Engineer: How does a binder cover exposed methionine, cysteine and leucine side chains while satisfying the charged and polar groups around them? That is the problem at this mostly helical site on an NAD(P)H-binding protein from unclassified Arsenophonus.

Target: MKNTLADISNNSITFNTIGGKSADLTGNLNIIKSAETLNMRRLLLVTSVGCGDSWKYLSSKAKALFGMSIRHKSMVECCLKTSSLDYTILQPGGLLNLPATGNHQRIQLPQIGLVIRQDITIELSNITENKLTYQQTYTVIDPNLSFNMK

Starting minibinder: MSKEMKKKILKLLRALEKAMEKLKKDGNYDLYDEAEDAFDELLEAAAGGYDDPGVQKAIERAKKLLKKFEKSQ

In silico complex, binder last:
Amino acid sequence: MKNTLADISNNSITFNTIGGKSADLTGNLNIIKSAETLNMRRLLLVTSVGCGDSWKYLSSKAKALFGMSIRHKSMVECCLKTSSLDYTILQPGGLLNLPATGNHQRIQLPQIGLVIRQDITIELSNITENKLTYQQTYTVIDPNLSFNMK
Amino acid sequence: MSKEMKKKILKLLRALEKAMEKLKKDGNYDLYDEAEDAFDELLEAAAGGYDDPGVQKAIERAKKLLKKFEKSQ
């Protein structure tokens, strides 16, 4: 998913840091501070597998190629977890650009997998006002997808 | 881990991240590798991967690295 536009209507913000480059760290940290200052309650953050507890599942090749980006996303997660916001963090697996199927699953255990980019957008809609997801971090994968990459 | 401790760890992570950028730009790859290890250990601590002594060890490693970095400037 490209960086999602911040949706600040009705006290909610959604943003996606997966595609971020080096400049996104400071900007994303400032978004969290601004949301607190403006008394916005809800923040949905999309990062990636490899953040936080899932770092250990990354191969050495993945760490070499994406490690700094994932480290920056993990800092944003840490900042959000220290905030006053009602956050939910989604850590999607590898993103595929396929038509949405809705077959994705939101799970709490870190897991390697794939997921359709548009299904993450659907999941963000599903959880925006779901209080059971407040203060939670989830891996999002589609168990029907596999790493059959040439 | 308390929110106060996580905020302390975040400040150290930010300082380490800035140190890593400078060390890479300067070509000091030996100290960069040390900073990277300290950063990753501290992130693991923030994510709940260590008991209390492990968290404190990660914090002290980060502080030692930042002192070493400051002396190198």

Analyst: All structures and binding effects here are computed, not measured. Initially, binder helix 1 lies along target Met75, Cys78, Cys79 and Thr82, while helix 2 pairs Glu36 and Asp40 with target Arg71. Each variant is compared with the reference, the best design so far.

Engineer: What do K3M in helix 1 and F39N and D40E in helix 2 do?

Analyst: Together they are computed to be strongly unfavorable. Binder Lys3 hydrogen-bonds to the target's Ser83 backbone, Phe39 rests against target Arg71 and Met75, and Asp40 pairs with that arginine. The variant has no reliable pose, and no single mutation can be blamed.

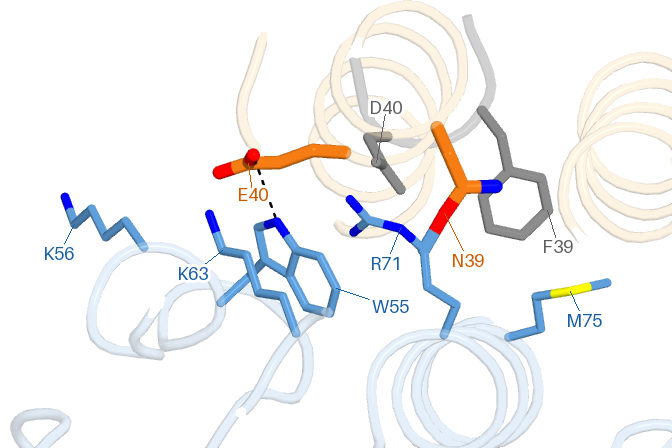
F39N and D40E, old side chains gray and new ones orange, with target residues including Arg71 and Met75 in blue. Dashes in these pictures mark polar contacts in a single prediction; the description keeps to bonds found in a majority of the models.

Engineer: And E17D, in helix 1?

Analyst: It is computed to be favorable and joins the reference. The shorter acid keeps its hydrogen bond and packing with target His72 but leaves Leu25 and Met75, while binder Leu13 gains contact with that methionine. A shorter link may let the helix settle differently.

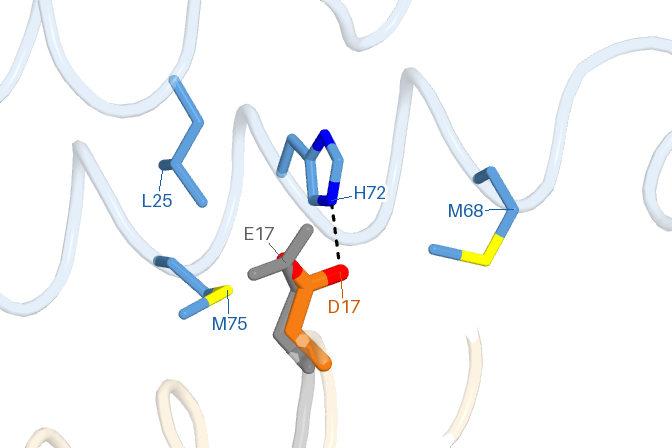
E17D with target Leu25, His72 and Met75.

Engineer: What about L10K, on the same helix?

Analyst: That is computed to be unfavorable. Leucine touches target Met75 and Cys79; lysine touches Cys78 and Cys79 and hydrogen-bonds to Thr82. The new bond probably cannot repay placing a charge on a nonpolar patch.

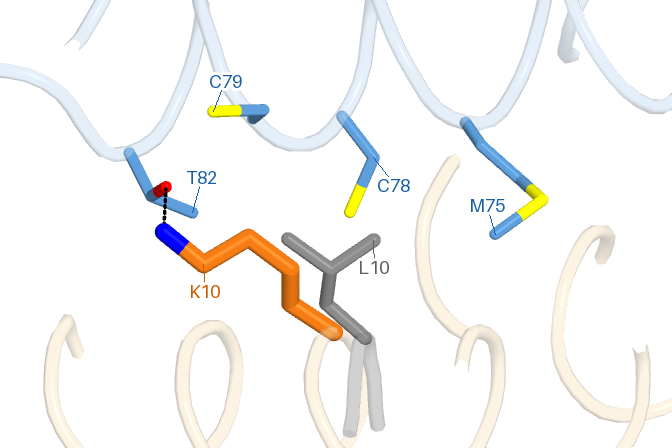
L10K with target Met75, Cys78, Cys79 and Thr82.

Engineer: How does F39A fare?

Analyst: The effect is computed to be very unfavorable. Removing the ring that lies against target Arg71 and Met75 leaves no dependable pose, suggesting that a methyl group fills too little space.

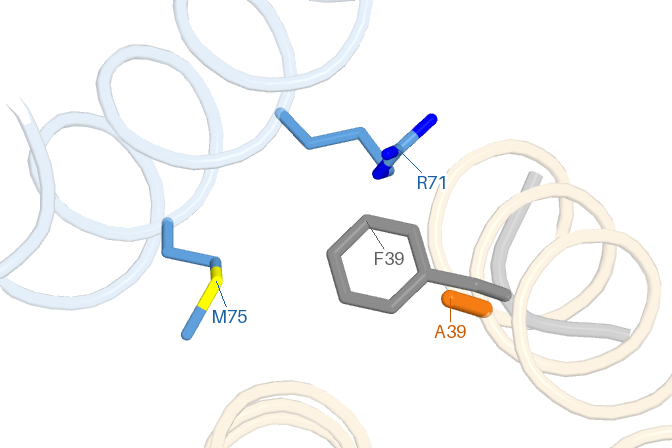
F39A beside target Arg71 and Met75.

Engineer: Take R14K and D17Q, with Y32F in helix 2.

Analyst: This set is computed to be sharply unfavorable. Binder residue 14 loses target Leu29, keeps Met75 and stays near the like charge of Lys33. Binder Gln17 trades the bond to target His72 for Met75 contact, and residue 32 loses its faint touch on target Met68. Their separate costs are unknown.

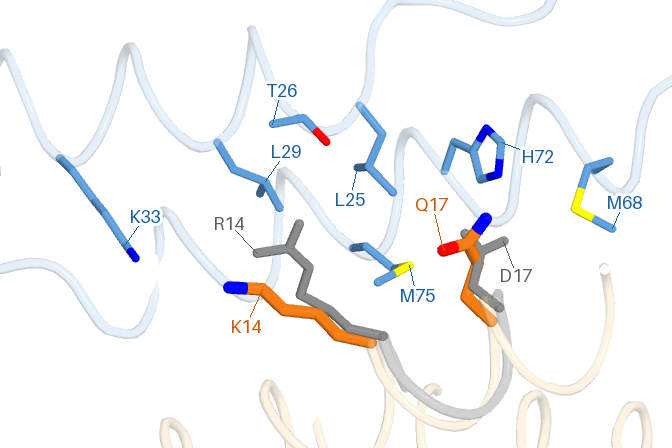
R14K and D17Q with target Leu29, Lys33, His72 and Met75.

Engineer: What if helix 2 takes F39Y, D40M and L43F?

Analyst: Computed to be heavily unfavorable, this variant cannot be placed reliably. Binder Asp40, which touches target Trp55, gives up the charge that pairs with Arg71, while two other side chains against that arginine grow. Lost attraction and crowding are both plausible.

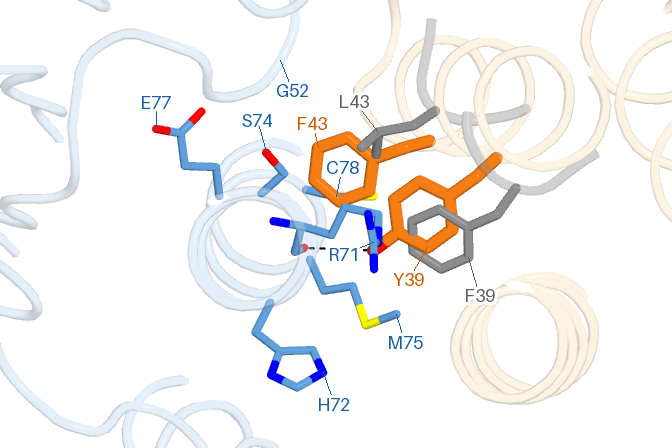
F39Y and L43F with target Arg71, Ser74 and Met75.

Engineer: And L10V?

Analyst: Valine is computed to be unfavorable. It contacts target Cys78 instead of Met75 and Cys79, so it seems that being nonpolar is insufficient without reach.

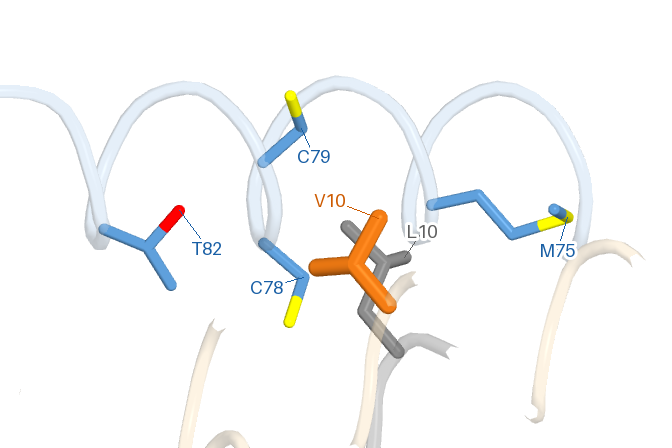
L10V with target Met75, Cys78 and Cys79.

Engineer: What of K7Q and M20W in helix 1, plus A46V in helix 2?

Analyst: The trio is computed to be markedly unfavorable. Binder residue 7 loses target Thr82, residue 20 stays on target Met68, and residue 46 firms up a marginal contact with target Cys78. These modest shifts do not readily explain so large a drop.

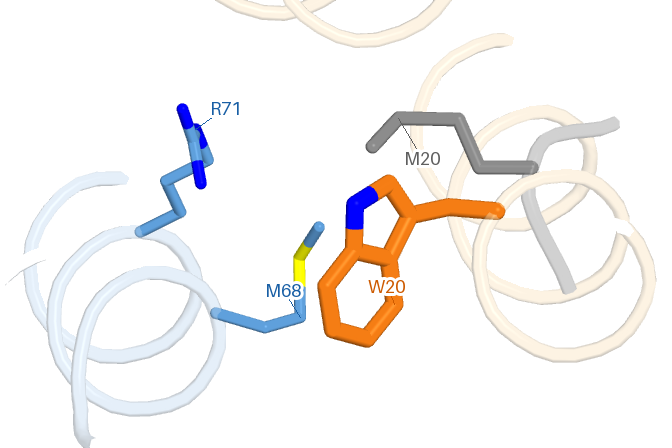
M20W near target Met68 and Arg71.

Engineer: How about D17L?

Analyst: The swap is computed to be unfavorable. Leucine still touches target His72 but cannot hydrogen-bond to it, which suggests that the polar interaction matters.

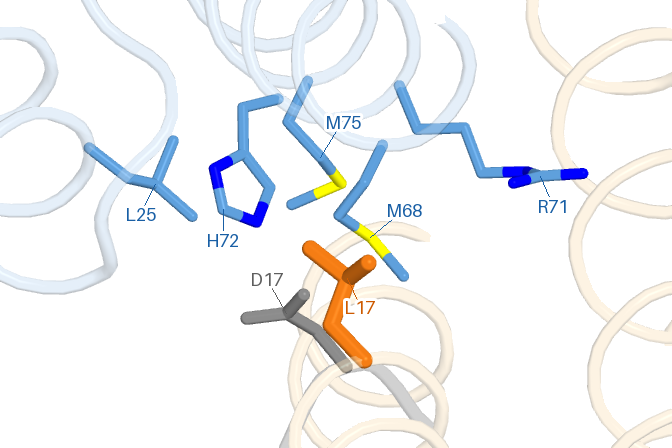
D17L with target His72 and Met75.

Engineer: What does L43F do alone?

Analyst: By itself it is computed to be strongly unfavorable. Leucine fits against target Arg71 and Ser74, whereas phenylalanine yields no trustworthy pose. Its rigid six-membered ring may be too large.

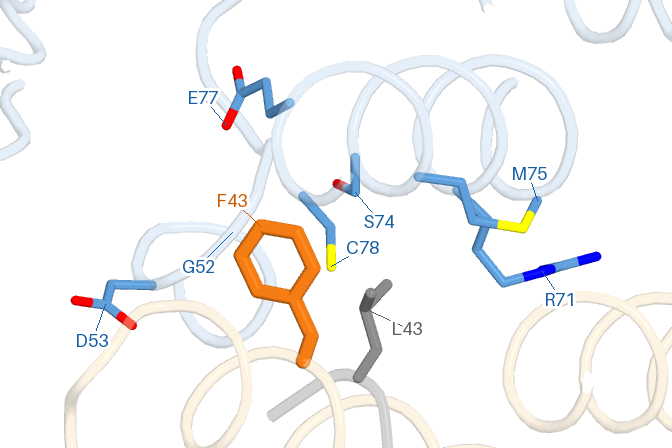
L43F with target Gly52, Arg71 and Ser74.

Engineer: Consider L13R, R14V and D17M, all in helix 1.

Analyst: They are computed to be very unfavorable, with no convincing pose. A charge replaces the leucine on target Met75, the side chain reaching target Leu29 shrinks, and the acid bonded to target His72 disappears. Any of these could contribute.

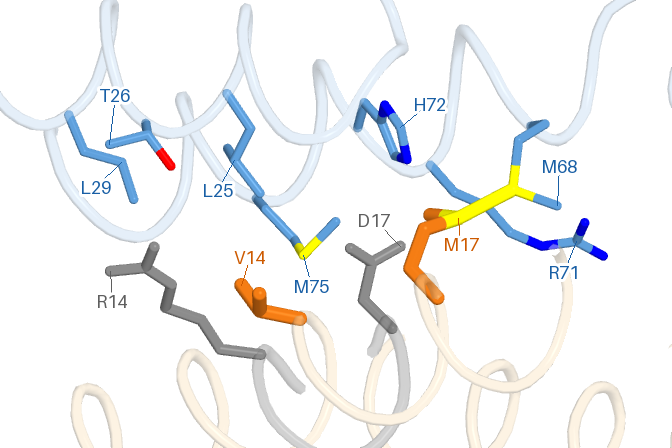
R14V and D17M with target Leu29, His72 and Met75.

Engineer: And F39Y by itself?

Analyst: One added hydroxyl is computed to be severely unfavorable. No reliable pose remains, perhaps because the space by target Arg71 and Met75 cannot accommodate a longer ring system with a polar tip.

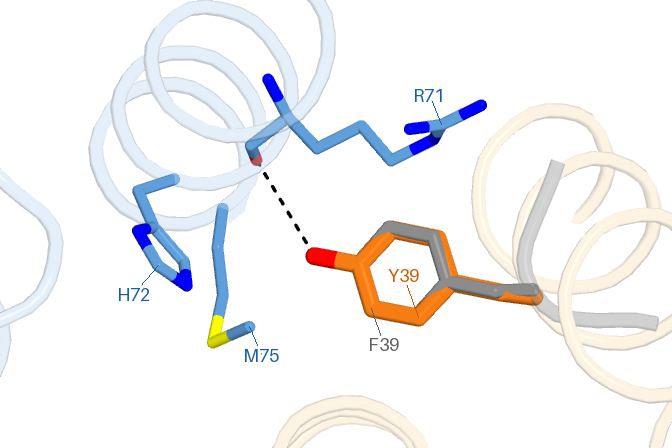
F39Y with target Arg71, His72 and Met75.

Engineer: What happens with L10A?

Analyst: Alanine is computed to be unfavorable. It loses target Met75 and Cys79 and only grazes Cys78. Binder Leu13 also leaves target Met75, although binder Asp17 gains it. Again, reach appears important.

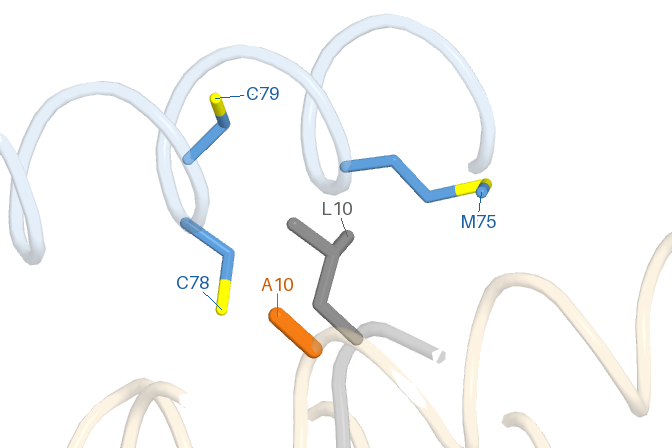
L10A with target Met75, Cys78 and Cys79.

Engineer: And L13M?

Analyst: This mutation is computed to be favorable and is carried forward. Methionine keeps target Met75 and adds Cys78, while binder Leu43 gains target Trp55. The longer, flexible chain probably covers the sulfur-rich patch more fully.

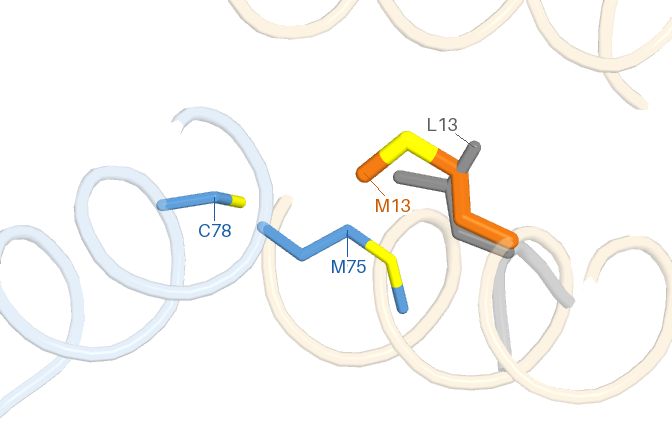
L13M with target Met75 and Cys78.

Engineer: How does L43H compare?

Analyst: It is computed to be about neutral, so the reference stands. Leucine contacts target Gly52, Trp55, Arg71 and Ser74. Histidine retains packing with Trp55 and Ser74 and hydrogen-bonds to Ser74 and the Gly52 backbone, possibly offsetting the packing it loses.

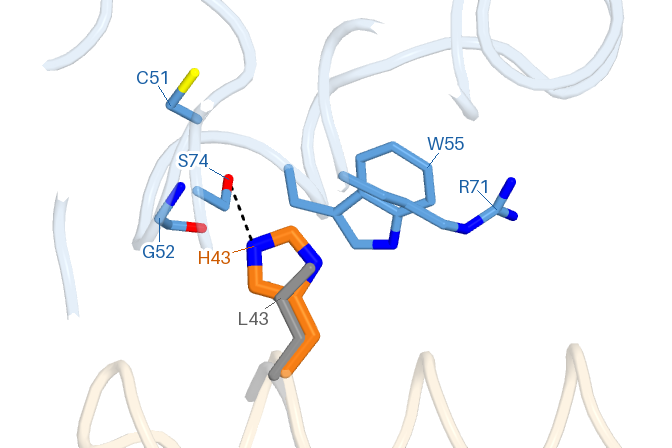
L43H with target Gly52, Trp55 and Ser74.

Engineer: What about L10F, F39M and L43I together?

Analyst: The combination is computed to be favorable and becomes the reference. Binder Phe10 adds target Leu29 and Cys78 to Met75 and Cys79. Binder Met39 only brushes target Arg71 and Met75, Ile43 loses target Trp55, and binder Glu44 gains a salt bridge to target Lys56. Broader nonpolar coverage may help, but no mutation is isolated.

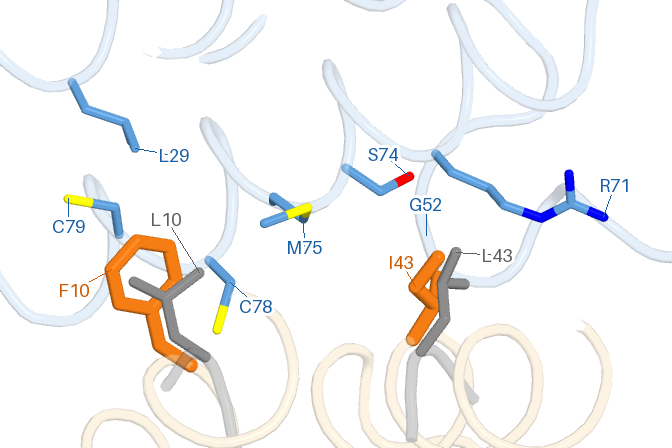
L10F and L43I with target Leu29, Ser74, Met75 and Cys78.

Engineer: And E44L, in helix 2?

Analyst: The change is computed to be essentially neutral and is not kept. Contact with target Asp53 replaces the salt bridge to Lys56, so that bridge may be worth little or be compensated.

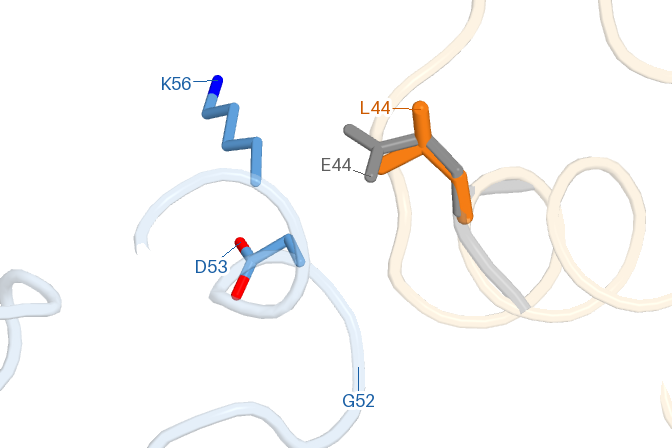
E44L with target Asp53 and Lys56.

Engineer: What do D17T, E36W and A46V give?

Analyst: A variant computed to be strongly unfavorable, with no credible pose. It removes the acids that engage target His72 and Arg71 and enlarges the alanine beside target Cys78. Lost polar pairing or added bulk could be responsible.

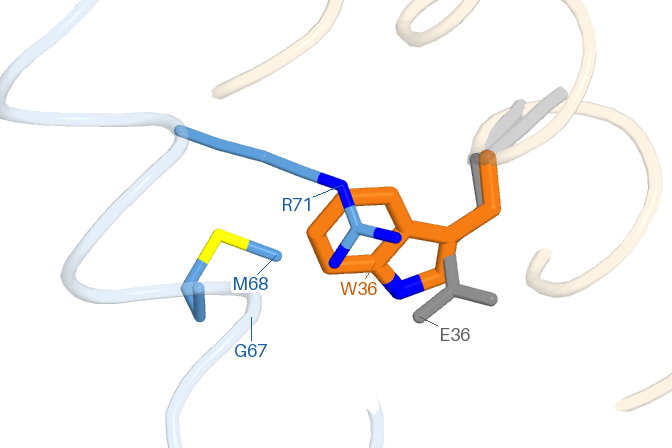
E36W laid onto the earlier design's pose, with target Gly67, Met68 and Arg71.

Engineer: Which design is best overall?

Analyst: The one carrying L10F, L13M, E17D, F39M and L43I. It is computed to be far more favorable than the start, with a confidently predicted interface.

Final sequence: MSKEMKKKIFKLMRALDKAMEKLKKDGNYDLYDEAEDAMDELIEAAAGGYDDPGVQKAIERAKKLLKKFEKSQ

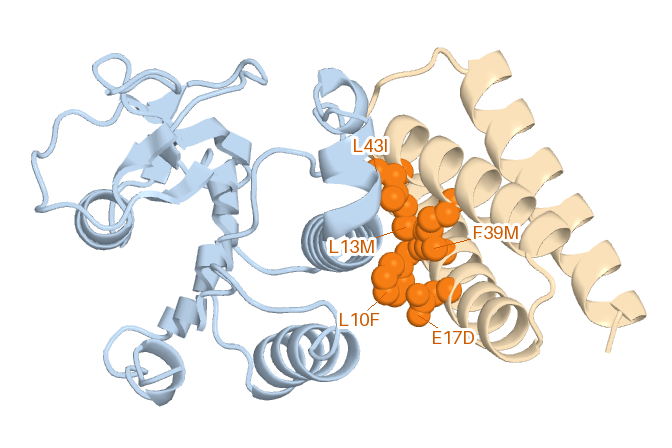
The final complex, target pale blue and binder pale orange, with side chains that differ from the start as orange spheres.

Engineer: So what does this target want from a binder?

Analyst: On helix 1, the predictions favor sizeable nonpolar side chains, Phe10 and Met13, over target Met75 and Cys78, and a short acid, Asp17, bonded to target His72. On helix 2, the favored design keeps Glu36 and Asp40 paired with target Arg71, though neither is changed alone. Binder position 39 suits phenylalanine or, in combination, methionine. Position 43 accepts leucine, histidine or, in combination, isoleucine, and position 44 takes glutamate or leucine. The predictions disfavor small residues or lysine at 10, leucine at 17, alanine or tyrosine at 39, and phenylalanine at 43.